# Mutational analysis of a minibinder against a Phytoplasma nucleoid-associated protein

The target is a nucleoid-associated protein from Phytoplasma.

Target sequence: MDTQSNILEKLRKMQETIENVQKQLELQEFIGKAGDVVIVLQGTKQVIDVIIEKNNDIAHLQESILLAFNIALKKLEKASKEIMSQVSGDLSQL

Starting binder sequence: SSREKFRELFKELFEEAIEAAGDNEERKAAIIKVANTARSFFSFYGYDDEAQVAQNAIEELLS

Computed backbone of the complex, before any changes:
Amino acid sequence: MDTQSNILEKLRKMQETIENVQKQLELQEFIGKAGDVVIVLQGTKQVIDVIIEKNNDIAHLQESILLAFNIALKKLEKASKEIMSQVSGDLSQL
Amino acid sequence: SSREKFRELFKELFEEAIEAAGDNEERKAAIIKVANTARSFFSFYGYDDEAQVAQNAIEELLS
């Protein structure tokens, strides 16, 4: 087997592993719900939806928004740590 | 630790790839492409040491 072909295969597999995890993260949504508020974050740390049902109390709405964001962010942090553990494991096998 | 073991294996992979590429510009460019992808990914998730390994590989190939 050609040494240059072996190195190219390892590089391709590394690139593929990283790209697959990036695509997996892009597909993940992290939902935080509090009161009548739903916040949807994407694994890329982008806020992609804010859903607020009818609410007549602005002070409770503001608190619900804060809580919903923090719930979604905690889920994103947990998922990010799990993904990095998977990447480290996969790349160590090359 | 397992992170330290991964970082060393990751560094060795780039060192082996650079040595095997020699003066082959097409292979050097392929290594740079992979290293850029890896650097951006690890930097985004706060793995700065691993991102630096990839950056060092890029700088060596561009020198």

All structures and outcomes described here are computational predictions, and none has been checked by experiment.

## 1. F41N and F42N

Replacing two phenylalanines in binder helix 2, through F41N and F42N, sharply decreases predicted affinity, so the starting design remains the parent. F41 lies against target I18, V21, Q22, M84 and V87, and F42 against target M84. The variant cannot be placed reliably on the target. Small polar amides probably cover this largely hydrophobic surface poorly, although the two effects cannot be separated.

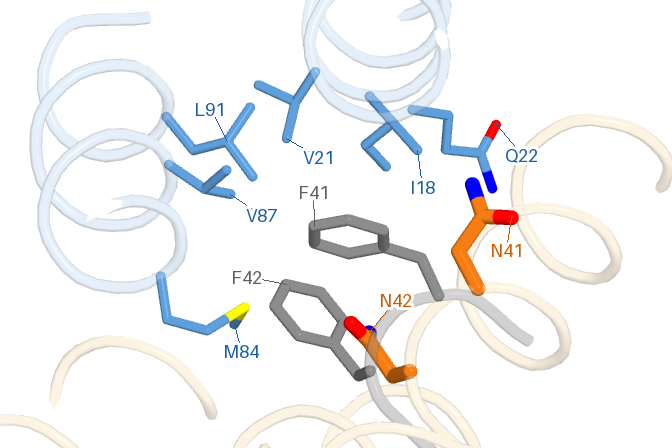
F41N and F42N, overlaid on the parent's pose near target I18, V21 and M84, with old side chains in gray, new ones in orange and target residues in blue. These views use one predicted model apiece and draw its polar contacts as dashes; the description keeps to bonds found in a majority of the models.

## 2. F14V

F14V, in binder helix 1, is predicted to be tolerated but brings no gain and is not retained. The phenylalanine touches target M14, whereas valine has no consistent partner. Elsewhere, binder S2 gains a hydrogen bond to target S85, while binder F41 loses target V87. Such shifts may offset one another.

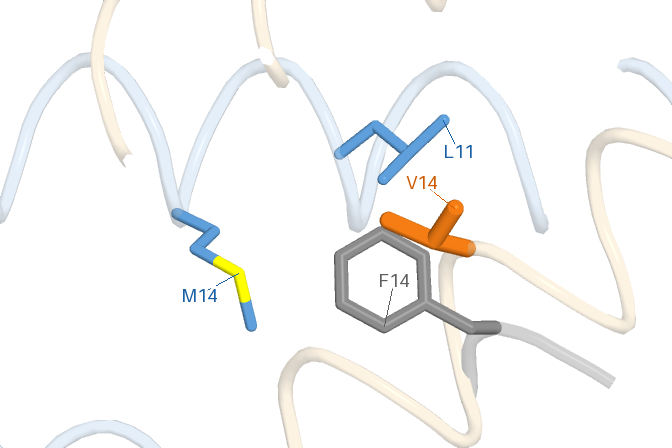
F14V beside target L11 and M14.

## 3. Y45R

With Y45R in helix 2, the variant ranks about level with the parent, which is kept. Tyrosine rests on target L25 and S80, while arginine only grazes these residues and G43. The ring's packing therefore seems to contribute little in this parent.

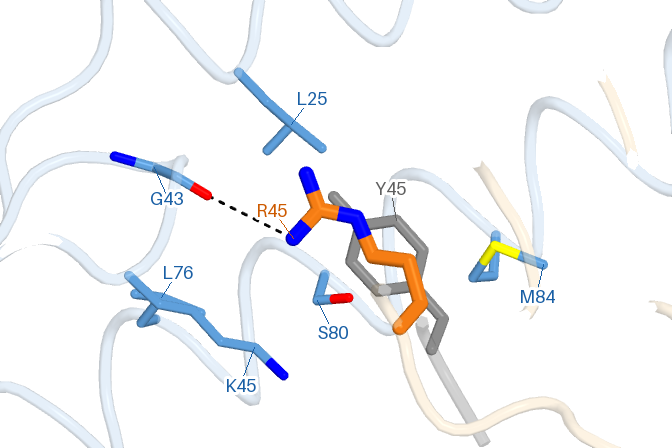
Y45R near target L25, G43 and S80.

## 4. F42W

Predicted affinity is essentially unchanged by F42W in helix 2, and the mutation is not adopted. Tryptophan preserves the contact with target M84 and extends to I18 and L91. The site appears to have room for a larger aromatic ring without rewarding the extra contact.

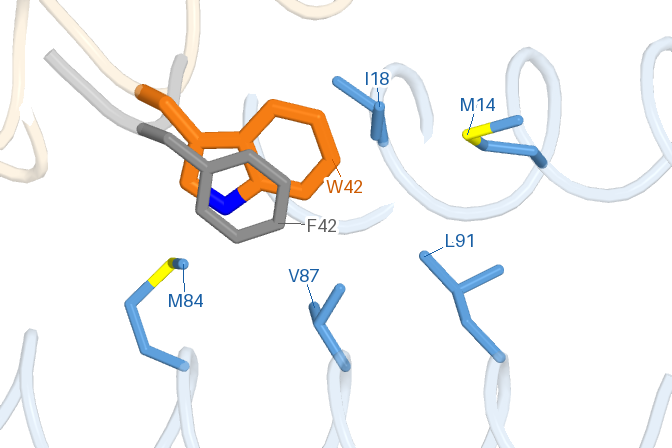
F42W among target I18, M84 and L91.

## 5. F44V

F44V, late in helix 2, increases predicted affinity, and this variant becomes the parent. Phenylalanine lies against the target loop at T44 and K45. Valine gives up T44 but keeps K45, to which its backbone now forms a hydrogen bond. Binder Y45 also gains contact with target K45 and a hydrogen bond to the backbone of target G43. The benefit may come from better seating against the loop more than from valine itself.

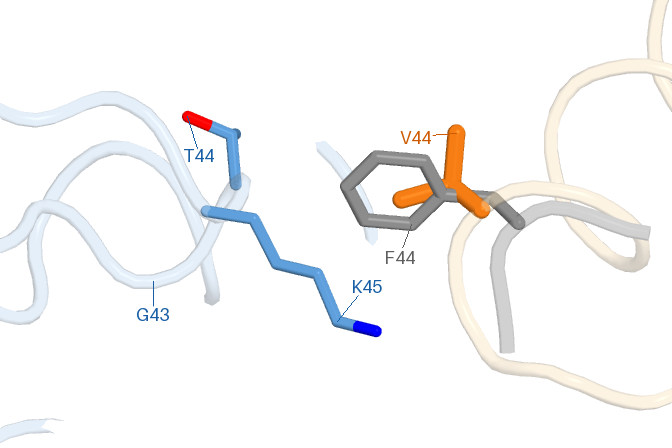
F44V next to target G43, T44 and K45.

## 6. A17L and V34Q

The variant combining A17L in helix 1 with V34Q in helix 2 scores far below the parent and is discarded. Binder A17 only brushes target I7 and L11, whereas V34 sits against target L11, M14 and Q15. No dependable binding geometry emerges for the variant. A longer, polar glutamine plausibly disrupts the hydrophobic fit at position 34, but a contribution from A17L cannot be excluded.

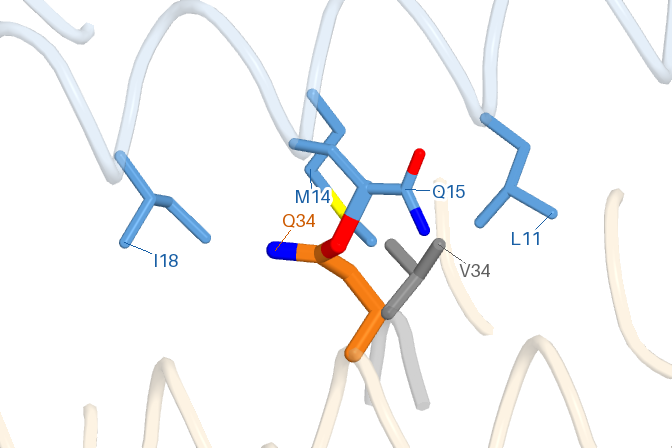
V34Q with target L11, M14, Q15 and I18.

## 7. T37Y

In helix 2, T37Y is predicted to be damaging, and threonine stays. Its hydroxyl can account for the hydrogen bond to target Q15, and the residue also fits against Q15 and I18. Tyrosine still touches Q15 but loses both the bond and I18, probably because its hydroxyl projects too far from the helix.

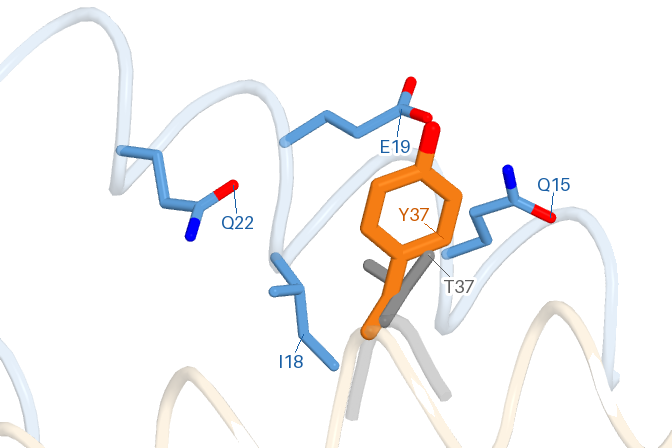
T37Y near target Q15 and I18.

## 8. Y45L and Y47Q

Together, Y45L in helix 2 and Y47Q in the following loop leave predicted affinity about the same, so neither is carried forward. Leucine keeps target S80 but loses L25, K45, M84 and the hydrogen bond to G43. Glutamine, like the tyrosine it replaces, touches target M84. New contacts elsewhere, including binder F6 with target M84 and binder V44 with target T44, may compensate.

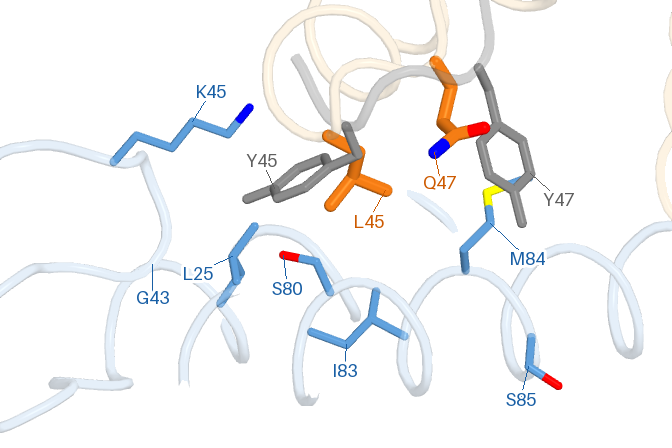
Y45L and Y47Q alongside target L25, G43, S80 and M84.

## 9. F6N

The helix 1 variant F6N ranks lower than the parent and is dropped. Phenylalanine covers target S88 and L91, while asparagine offers only a hydrogen bond to S88. Although binder F10 picks up target M84 and L91, the result suggests that a polar bond is a poor substitute for nonpolar packing at position 6.

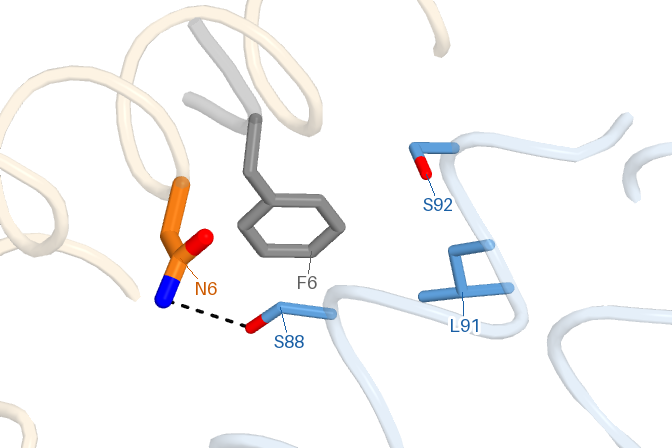
F6N beside target S88, L91 and S92.

## 10. T37Y and F41I

Predicted affinity decreases steeply when helix 2 carries both T37Y and F41I, and the parent stands. Y37 trades the hydrogen bond to target Q15 for one to Q22 and lies against I18, E19 and Q22. I41 keeps target I18 and Q22 but no longer reaches V21 or M84. The loss exceeds that from T37Y alone in the same parent, suggesting that the reach of the F41 ring matters.

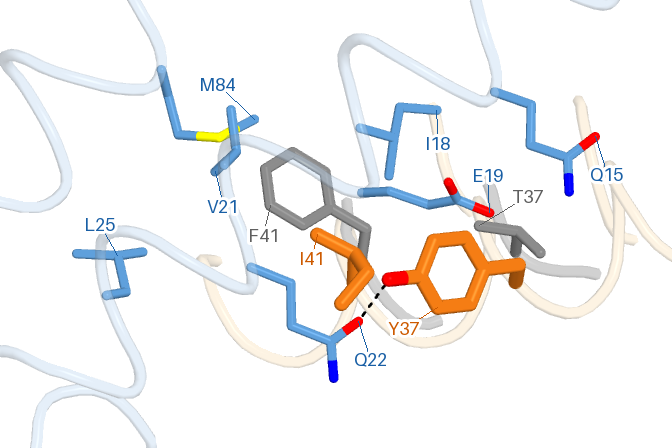
T37Y and F41I with target Q15, I18, V21, Q22 and M84.

## 11. Y47F

The loop variant Y47F scores below the parent and is not kept. Both rings touch target M84, so the local contacts do not explain the decrease. Removing the hydroxyl may act indirectly, since binder T37, F41 and Y45 lose packing against target Q15, M84 and K45, respectively.

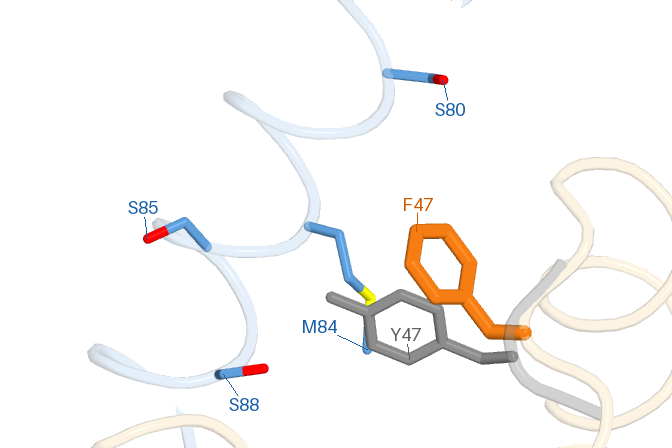
Y47F near target S80 and M84.

## 12. R27L

R27L, early in helix 2, is predicted to be advantageous and joins F44V in the new parent. Arginine hydrogen-bonds to target Q4 and lies along Q4 and L8. Leucine retains that packing and adds target I7, while binder N24 takes over hydrogen bonding to Q4. An uncharged aliphatic side chain likely suits the hydrophobic I7 and L8 better.

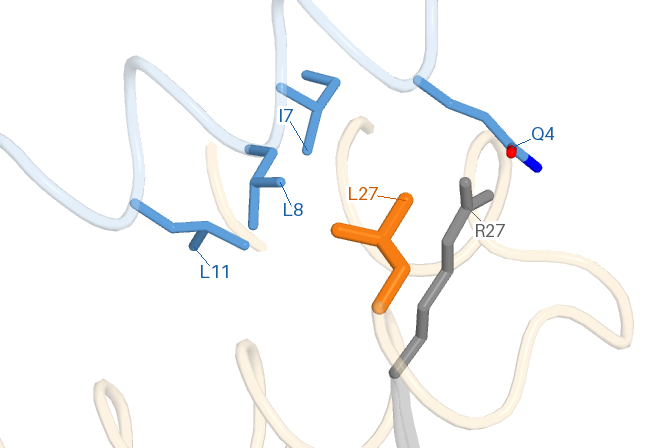
R27L against target Q4, I7 and L8.

## 13. A17F

Introducing A17F into helix 1 has no clear effect on predicted affinity, and the parent keeps alanine. Alanine scarcely reaches target I7, whereas phenylalanine meets I7, K10, L11 and M14. A bulky side chain evidently fits, but the contacts do not explain why it brings no benefit.

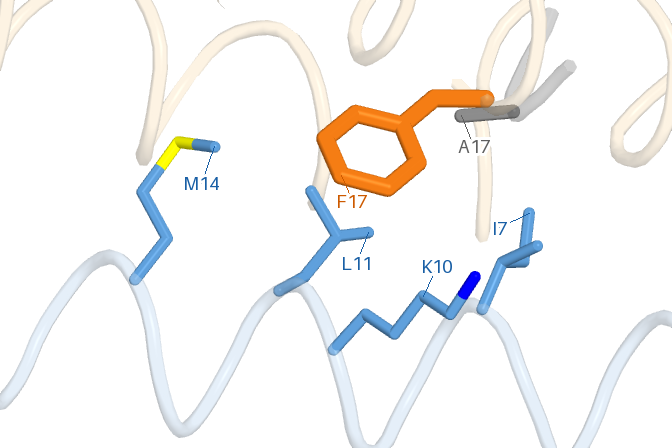
A17F among target I7, K10, L11 and M14.

## 14. V44Q

The helix 2 variant V44Q scores on a par with the parent and does not replace it. Glutamine loses valine's packing against target K45 but preserves the backbone hydrogen bond to it. This is consistent with backbone placement mattering more here than side-chain identity.

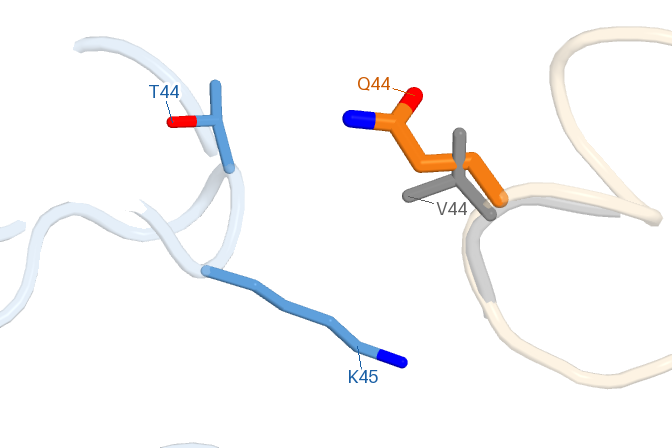
V44Q beside target T44 and K45.

## 15. F6V and V44F

Pairing F6V in helix 1 with the reversion V44F in helix 2 gives a variant that ranks higher and becomes the parent. V6 keeps target S88 and exchanges L91 for M84 and V87. Nearby, binder S2 gains target M84 and S85, and binder L9 gains target S88. F44 recovers target T44, this time with the backbone hydrogen bond to K45 in place. The smaller valine may let helix 1 settle closer, but neither mutation is tested alone in this parent.

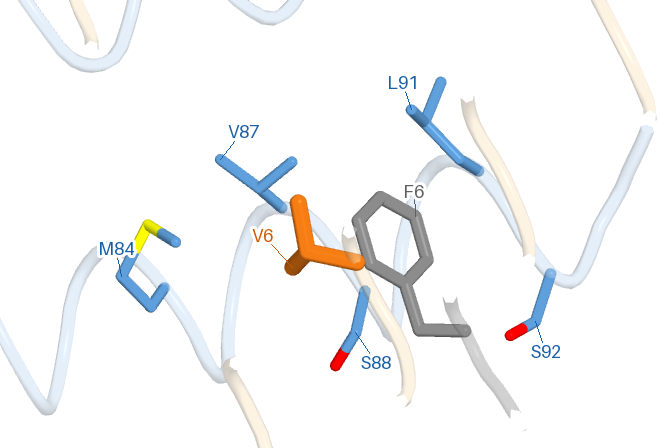
F6V near target M84, V87, S88 and L91.

## 16. L13D and F44E

The acidic pair L13D in helix 1 and F44E in helix 2 decreases predicted affinity and is set aside. D13 forms a salt bridge with target K10 and keeps M14, but loses leucine's contacts with L91 and L94. E44 only skims target Q22 and T44, without the backbone hydrogen bond to K45. The salt bridge apparently cannot offset these losses, and either mutation could be responsible.

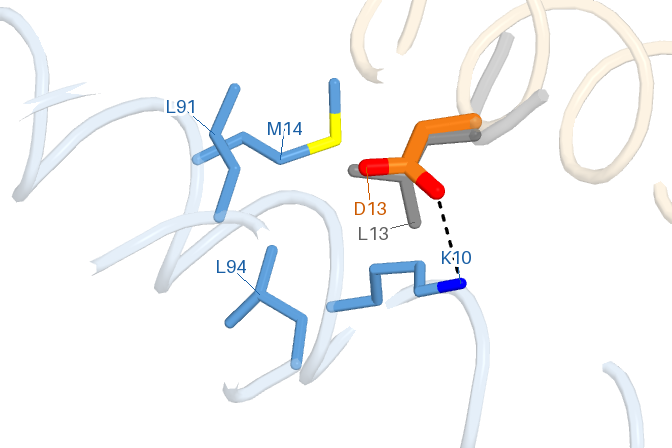
L13D with target K10, M14, L91 and L94.

## 17. V6D

V6D, in helix 1, is predicted to be severely damaging, so valine is retained. Aspartate touches and hydrogen-bonds to target S88 but loses M84 and V87, and binder S2 separates from target M84 and S85. As with F6N, a bond to serine seems not to replace hydrophobic packing. The cost of stripping water from a charged group may add to the penalty.

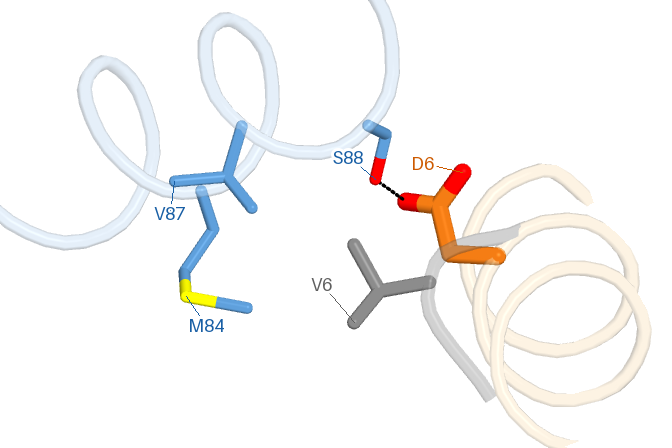
V6D beside target M84, V87 and S88.

## 18. A21M and F44A

With A21M in helix 1 and F44A in helix 2, the variant ranks lower, leaving the parent unchanged. Binder A21 has only marginal contact with target Q4, while M21 makes a backbone hydrogen bond to it. A44 hardly reaches target T44 and K45 and lacks the backbone bond to K45. Weaker engagement of this loop is a plausible cause, but the mutations are not separated, and helix 1 also loses contacts with target I7, V87 and L91.

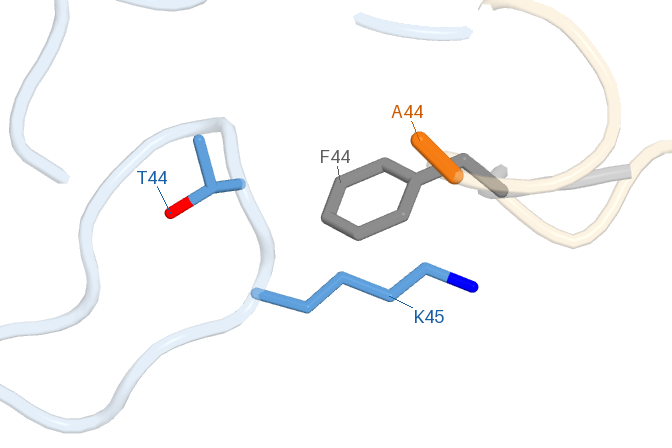
F44A next to target T44 and K45.

## Final design and target preferences

The best design is variant 15, which scores far above the start. It differs from the starting sequence by F6V and R27L, since position 44 has returned to phenylalanine, and its interface is predicted with confidence.

Final binder sequence: SSREKVRELFKELFEEAIEAAGDNEELKAAIIKVANTARSFFSFYGYDDEAQVAQNAIEELLS

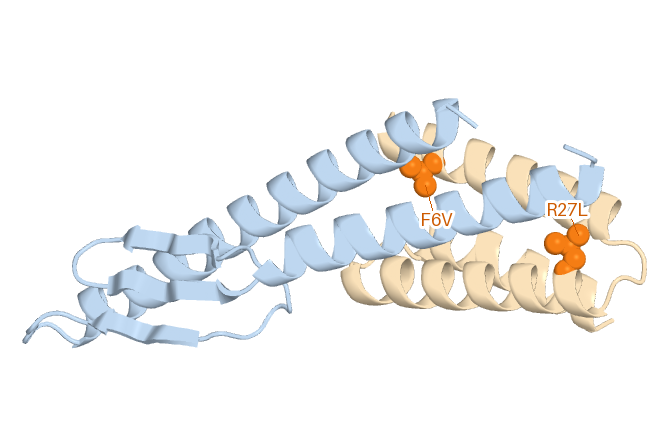
The final complex, with the target in pale blue, the binder in pale orange and the side chains changed from the start as orange spheres.

The predictions favor hydrophobic coverage of the target's helices. On binder helix 2, this means leucine at position 27 against target I7 and L8 and, judging from paired mutations, compact valine at 34 against target L11 and M14 and an aromatic ring at 41 over target I18 and V21. Position 42 accepts phenylalanine or tryptophan. On helix 1, they favor a nonpolar residue such as valine at 6 beside target M84 and V87, and probably leucine at 13 beside target L91 and L94.

The favored polar contacts come with packing intact: binder T37 bonds to target Q15, binder N24 to target Q4, and the backbone of binder residue 44 to target K45. Binder positions 14, 17 and 45 tolerate some variation, while 47 prefers tyrosine, which bonds to target S80 in the final model, over phenylalanine. The predictions disfavor polar or charged replacements at the main hydrophobic positions, most clearly 6, and a bulky ring at 37, and they do not reward larger side chains merely for touching more of the target.